The target is a discoidin domain-containing protein from Paenibacillus. Its site is a patch of strands and loops, and the binder is an antibody Fv. Every structure and binding effect here is a computed prediction, not a measurement.

Target: MSANSNTAIATTNPTPSDSTNLALGKTAVASSIEGAGFEASKATDGNSTTRWASMEGSNNEWIYVDLGTTQSVNRVKLNWEDAYAKGYKVQVSNNATTWTDAYVTTTGDGSIDDITFTANSGRYVRVLCTARGTVYGYSIFDFEVYGS

Starting binder: VH: QVQLPESGPRLVKPSETLSLTCSVSGESITSGDDFYTWIRQHPGKGLEWIGNIFTNGAAIYSPSLKTRLTISIDTSKNQFYLRLNSATAADTAVYYCARFNTPTITADGIEEKMEVWGQGTTVTVSS VL: DIVMTQSPLSLPVTPGEPASISCRSSQSLVDSRGISFLDWYLQKPGQSPQLLIYLQSYRASGVPDRFSGSGSGTYFTLKISRVEAEDVGVYYCMQDFELPFTFGQGTKVEIK

Predicted complex (target, then binder):
């Protein structure tokens, strides 16, 4: 017995900016931190005046967020501090140990990077930095994750 | 050639802390994005994952052991450690440490999975 | 936790003949890209486990091509096309689809 009307799949063009930030307040882990006050959690705390900062002088650094549950992820927004990545990847994983590339660049320009990609199912989202844009390390004010 | 010998007391009394050391030789543990892990093998049973640690000290623990478990790392000694509080007979096992890489699935293919295991050390929890 | 169940638990073999071990997971190990997160290990007598197959069907470095893996979401098979004497030991399947990582109970392969 079906009293329920089928809700026709009415959303033919969902708005990309309507999603909830899945990374907000979630546990984050980073390969290094510059010092006290620059922990990975500062990139996911929703405070645009706090930042994660890696150790300086290394091209190979990363930060990931544990979304808590598996999500369909299709967008990441990065608010870089002056110490940005010219080369980096956005990756998705279910186990934090095997990563699937969702987005790759060698031409990052810092500031706000708002990245949309084909949806990937995963619990963990990582920014793997491979080339510094400055002589410093890497630093991110906000690491935001959105799904479909 | 990378080797990961495990060491520590082979006999632990119930309610005491089981403590093991994994000494890494043939490479520095500060290199790359590999991770280190503890896995144990119970007598007459299979293998059980205990937890992982990255070189920055961040650890992920098996939920069944989490409340008793600490995994830590000392990069200056090239060692990582297992502490399991309140030991019981159920903790009797061969304990392995291992290094695993973090392979990436790229548009062009899948990176090879690579593992190095220690030889294992037997720990008996008995009065 | 994902439960991994192997069959058979004991497998006597004759050298030169094929052998097959199965592994069943309590839920799908396939991700959104169609990748199956199922590994096979061999633990030879007196040795640590060694990786044979990862992601269902990829042979680890140095593993002979007589070993092959296949599967369908929740049911996985390791095949040895022609068993050799050095293939004796305990075979384990393992899932790393999600944490905690879990192993099957093992299949002991021995010469009959």
């Amino acid at each position: 017995m079906s009293a329920n009307s089928n809700t026709a799949i009415a959303t033919t063009n969902p708005t990309p900016s309507d999603s909830t930030n899945l990374a907000l307040g979630k546990t984050a882990v980073a390969s290094s931190i510059e010092g006290a006050g620059f922990e990975a959690s500062k990139a996911t705390d929703g405070n645009s005046t706090t930042r994660w900062a890696s150790m300086e002088g290394s091209n190979n650094e990363w930060i990931y967020v544990d979304l808590g549950t598996t999500q369909s992820v299709n967008r990441v927004k990065l608010n870089w501090e002056d110490a940005y990545a010219k080369g980096y990847k956005v990756q998705v994983s279910n186990n934090a140990t095997t990563w699937t590339d969702a987005y790759v660049t060698t031409t990052g320009d810092g500031s706000i990077d708002d990245i949309t990609f084909t949806a990937n199912s995963g619990r963990y989202v990582r920014v793997l930095c491979t080339a510094r844009g400055t002589v410093y390390g890497y630093s991110i004010f906000d690491f935001e994750v959105y799904g479909s | 050639q990378v080797q990961l010998p495990e060491s520590g007391p082979r006999l632990v009394k119930p309610s005491e802390t089981l403590s093991l050391t994994c000494s890494v030789s043939g490479e520095s543990i500060t290199s790359g994005d590999d991770f280190y892990t503890w896995i144990r093998q119970h007598p007459g049973k299979g293998l059980e994952w205990i937890g992982n640690i990255f070189t920055n000290g961040a650890a992920i623990y098996s939920p069944s052991l989490k409340t008793r478990l600490t995994i830590s790392i000392d990069t200056s000694k090239n060692q990582f450690y297992l502490r399991l509080n309140s030991a019981t007979a159920a903790d009797t096992a061969v304990y392995y440490c291992a290094r695993f890489n973090t392979p990436t699935i790229t548009a062009d293919g899948i990176e090879e999975k690579m593992e190095v295991w220690g030889q294992g050390t037997t720990v008996t929890v008995s009065s | 936790d994902i439960v991994m169940t192997q069959s058979p638990l004991s497998l006597p073999v004759t050298p030169g003949e094929p052998a097959s071990i199965s592994c069943r997971s309590s839920q799908s190990l396939v991700d959104s890209r169609g990748i199956s997160f199922l590994d096979w290990y061999l633990q030879k007598p007196g040795q640590s486990p060694q990786l044979l197959i990862y992601l269902q069907s990829y042979r680890a470095s140095g593993v002979p091509d007589r070993f092959s893996g296949s599967g369908s979401g929740t049911y996985f098979t390791l095949k040895i096309s022609r068993v050799e004497a050095e293939d004796v030991g305990v075979y384990y399947c393992m899932q790393d689809f999600e944490l905690p990582f879990t192993f099957g109970q093992g299949t002991k392969v021995e010469i009959k």

Numbering is sequential along each chain. Binder residues are marked heavy or light, and unmarked residues belong to the target. Each design is compared with the template, the best design so far, beginning with the starting binder.

Under heavy I105K/light F37Y, predicted interaction with the target is strongly disfavoured. In the template, heavy I105 in CDR-H3 packs against T98 and T100 and forms backbone hydrogen bonds with W99 and D101, while light F37 also rests on T98. The variant has no reliable pose, so we can only infer that a charge or an added hydroxyl suits this close packing poorly.

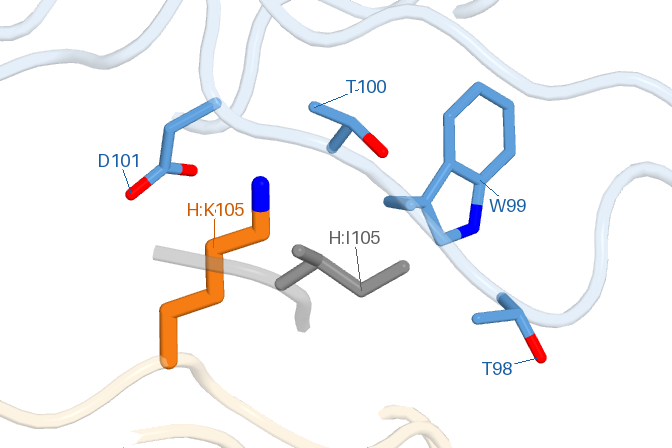
Heavy I105K, overlaid on the template's pose near T98, W99, T100 and D101, with the old side chain gray, the new one orange and target residues blue. Each close-up shows one of several predicted models, with close polar atoms joined by dashes; the text follows the consensus of the predictions, so the two can differ.

The predicted effect of heavy F54T/light S32V is very unfavorable. In CDR-H2, heavy F54 lies against W62, whereas the small threonine only grazes V29. In CDR-L1, valine packs against N120 but cannot make serine's hydrogen bond to the S121 backbone. Either loss could matter.

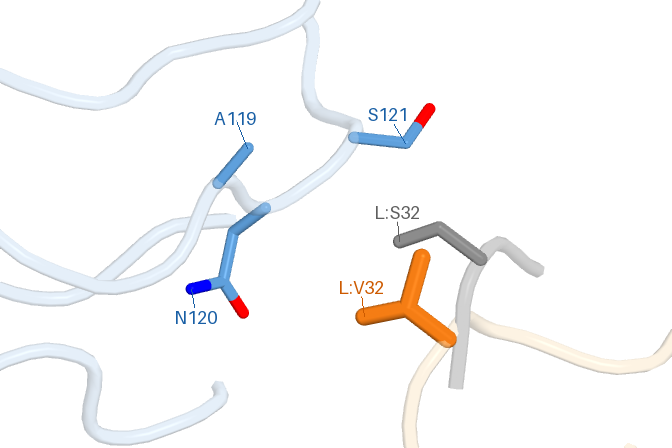
Light S32V beside A119, N120 and S121.

Next comes light E98V/L99R, and the predicted outcome is a steep decline. Light position 98 in CDR-L3 only brushes N94, before and after. The arginine turns leucine's marginal contacts into hydrogen bonds with Y124 and the N95 backbone, but heavy T104 loses its bond to Q91. New hydrogen bonds do not guarantee a better interface.

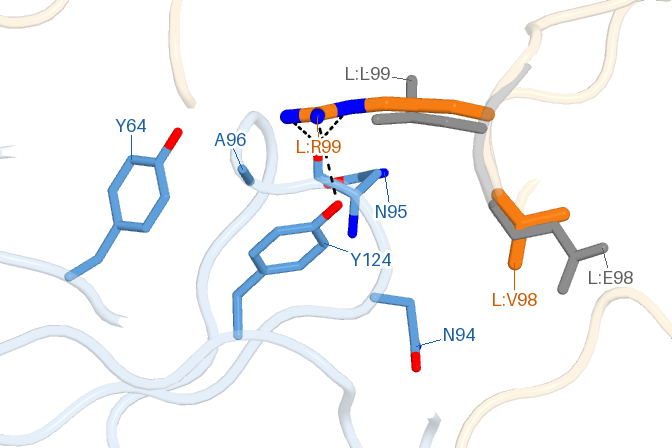
Light E98V/L99R near Y64, N94, N95, A96 and Y124.

The heavy I105Y/light S32N design is predicted to bind far worse. Tyrosine keeps the contacts with T98 and W99 but loses those with T100 and D101, and the heavy T104 bond to Q91 disappears. The asparagine bonds to the backbone of A119 instead of S121. Both replacements of heavy I105 accompany large declines, suggesting that its compact, nonpolar shape matters, though neither is tested alone.

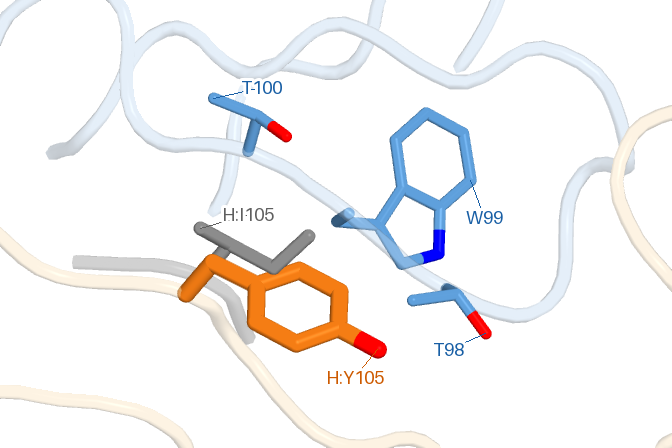
Heavy I105Y beside T98, W99 and T100.

With heavy F35S/T102V and light F97M, binding is predicted to be strongly disfavoured. Heavy F35 in CDR-H1 and heavy T102 in CDR-H3 both pack against T97 in the template, while light F97 skims N94 and N95. No dependable pose emerges. Removing the aromatic ring from T97 is a plausible cause, but the three mutations cannot be separated.

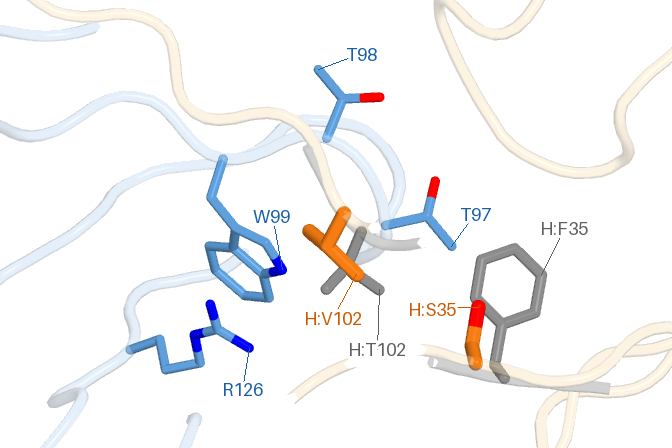
Heavy F35S/T102V near T97, T98, W99 and R126.

Heavy T102F/light S32G has an unfavorable predicted effect. Phenylalanine still packs against T97, but neighbouring heavy P103 and T104 lose their hydrogen bonds to W99 and Q91, perhaps because the bulky ring displaces the loop. Glycine, lacking a side chain, gives up the hold on S121.

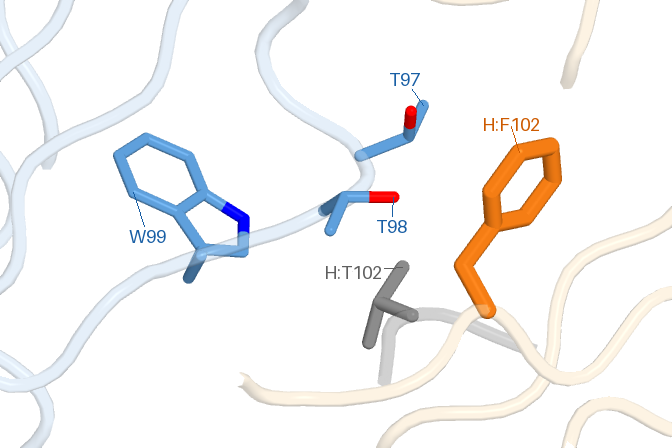
Heavy T102F beside T97, T98 and W99.

We now make heavy I60F and light Q56N/D96Q, and predicted binding improves. Heavy I60 in CDR-H2 scarcely reaches Y64 and A96, whereas the broader phenylalanine packs against A96 and Y124. Light Q96 keeps the backbone hydrogen bond to N95, and its longer side chain adds one to T98. Light position 56 has no lasting contact either way. The gains apparently outweigh some lost packing at W62 and S121, and this design becomes the template.

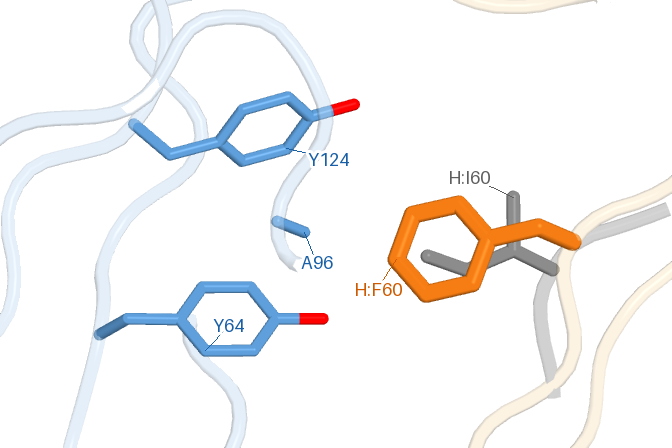
Heavy I60F beside Y64, A96 and Y124.

For heavy N56L/light Q96T, the modelled interface binds worse. Leucine trades the hydrogen bond from heavy N56 to the A30 backbone for packing against the target's S31 and S32. The shorter threonine keeps the backbone bond to N95 but loses the one to T98. The design thus sheds hydrogen bonds at both positions, and the template stays.

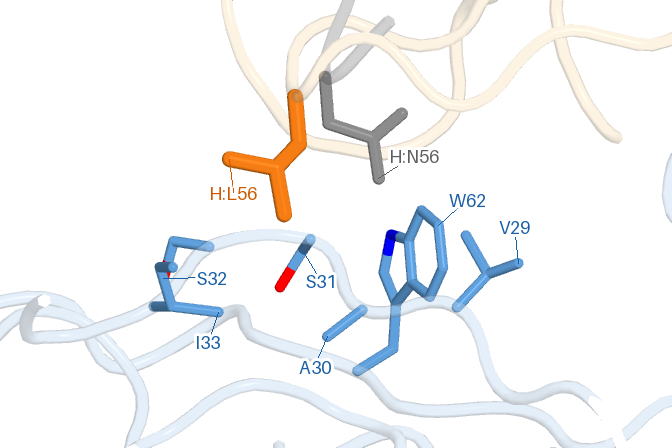
Heavy N56L near the target's V29, A30, S31, S32, I33 and W62.

Under heavy N56V/light S32D, predicted interaction is favoured. Valine also gives up the A30 bond and packs against S31, so that bond is evidently dispensable. Light D32 packs against S121 and hydrogen-bonds to both its backbone and its side chain, where serine bonded only to the backbone. A carboxylate can accept bonds from both, which may explain the gain. Both mutations enter the template.

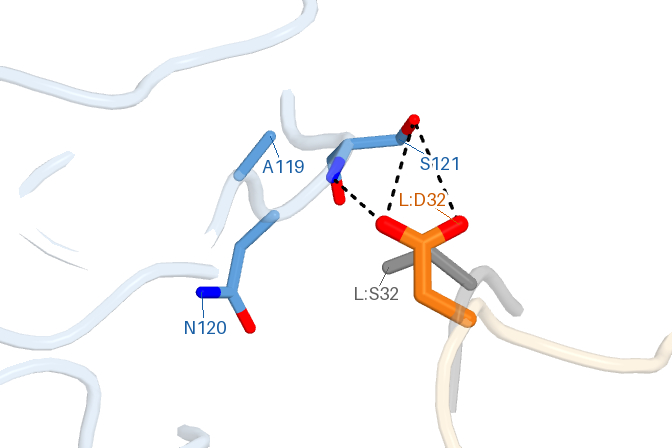
Light S32D beside A119, N120 and S121.

The expected effect of heavy F54L/P103L is favorable. Heavy L54 packs against Y64 in place of W62, retaining the hydrophobic contact with an aromatic residue that threonine lacked. Heavy L103 keeps the backbone bond to W99, adds another to T97 and packs against T98. Unlike proline, leucine has a backbone NH to donate, which probably helps CDR-H3 pair with the target strand. This pair is carried forward too.

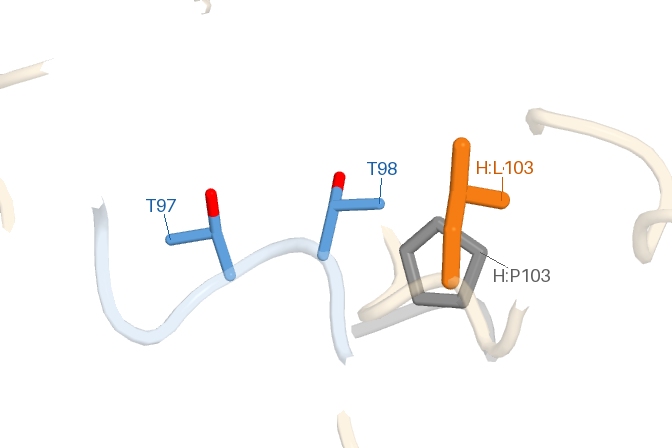
Heavy P103L beside T97 and T98.

Changing to light L29I/A60F/Q96T leaves predicted binding about the same. Light positions 29 and 60 make no steady contact before or after. Threonine again loses the T98 bond, so that bond seems to contribute little here, which hints that heavy N56L accounts for the earlier decline. The template is kept.

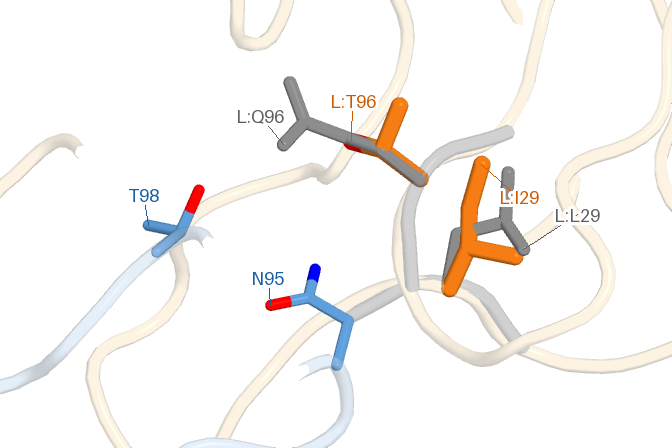
Light L29I/Q96T, shown with N95 and T98.

The heavy F60R/L103M/T104K design is predicted to bind much worse. Methionine preserves leucine's contacts, but arginine loses the packing against A96 and Y124. Heavy T104 only lightly touches its surroundings, which include K89 and R126, and lysine brings a positive charge close to R126. Repulsion and lost aromatic packing are both likely contributors.

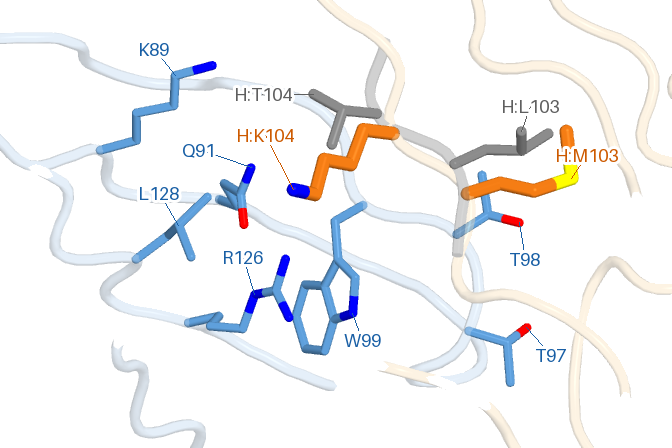
Heavy L103M/T104K near K89, Q91, T97, T98, W99, R126 and L128.

With heavy T102S and light F97D/E98D, predicted interaction is essentially unaffected. Serine has only a glancing contact with T97, where threonine packs, and both aspartates stay as peripheral as the residues they replace. Light D32 also loses some contact with S121. The contacts do not explain why these losses cost so little, and the template stands.

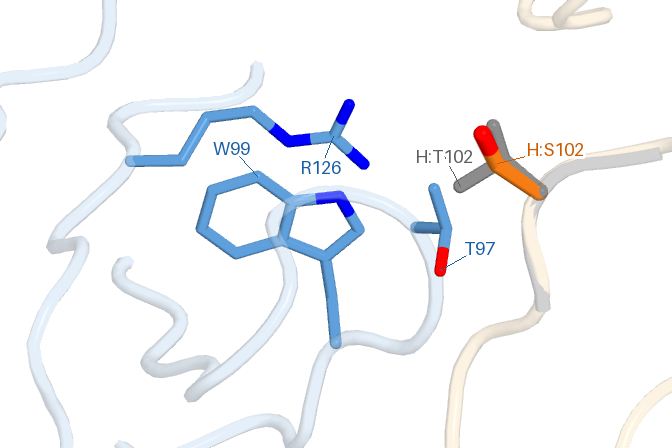
Heavy T102S near T97, W99 and R126.

Heavy L54G/A58L is unfavorable for predicted binding. Glycine removes the packing against Y64, while leucine at heavy position 58 packs against V29 just as alanine does. Heavy T102 also loses its packing against T97. Together with the threonine design, this suggests that heavy position 54 needs a sizeable hydrophobic side chain.

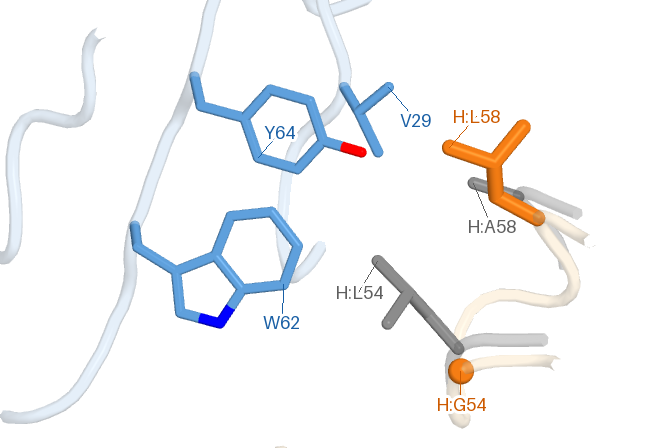
Heavy L54G/A58L near V29, W62 and Y64.

The best design overall carries heavy F54L/N56V/I60F/P103L and light S32D/Q56N/D96Q. It has a confidently modelled interface and is predicted to bind far better than the starting binder.

Final binder: VH: QVQLPESGPRLVKPSETLSLTCSVSGESITSGDDFYTWIRQHPGKGLEWIGNILTVGAAFYSPSLKTRLTISIDTSKNQFYLRLNSATAADTAVYYCARFNTLTITADGIEEKMEVWGQGTTVTVSS VL: DIVMTQSPLSLPVTPGEPASISCRSSQSLVDDRGISFLDWYLQKPGQSPQLLIYLNSYRASGVPDRFSGSGSGTYFTLKISRVEAEDVGVYYCMQQFELPFTFGQGTKVEIK

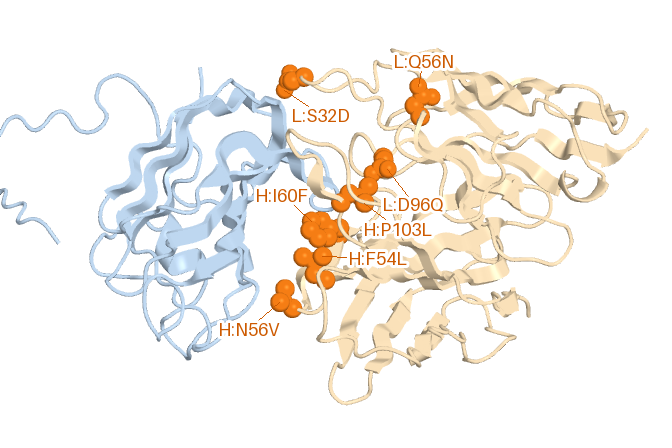
The whole final complex, with the target pale blue, the binder pale orange and side chains that differ from the start as orange spheres.

The predictions favor a binder that pairs CDR-H3 with the target backbone from T97 to D101, using a residue such as leucine at heavy 103 and isoleucine at heavy 105. Heavy F35 and light F37 supply aromatic packing against T97 and T98. In CDR-H2, the preferred side chains are hydrophobic: leucine at heavy 54 against Y64, valine at heavy 56 against S31, and phenylalanine at heavy 60 against A96 and Y124. Aspartate suits light 32 opposite S121, heavy D33 forms a salt bridge with R126, and light 96 holds N95 through its backbone with either glutamine or threonine.

Since every mutation is tested in company, these preferences remain inferences. The predictions argue against positive charge at heavy 60, 104 or 105, bulky rings at heavy 102 or 105, small residues at heavy 35 or 54, and side chains at light 32 that let go of S121.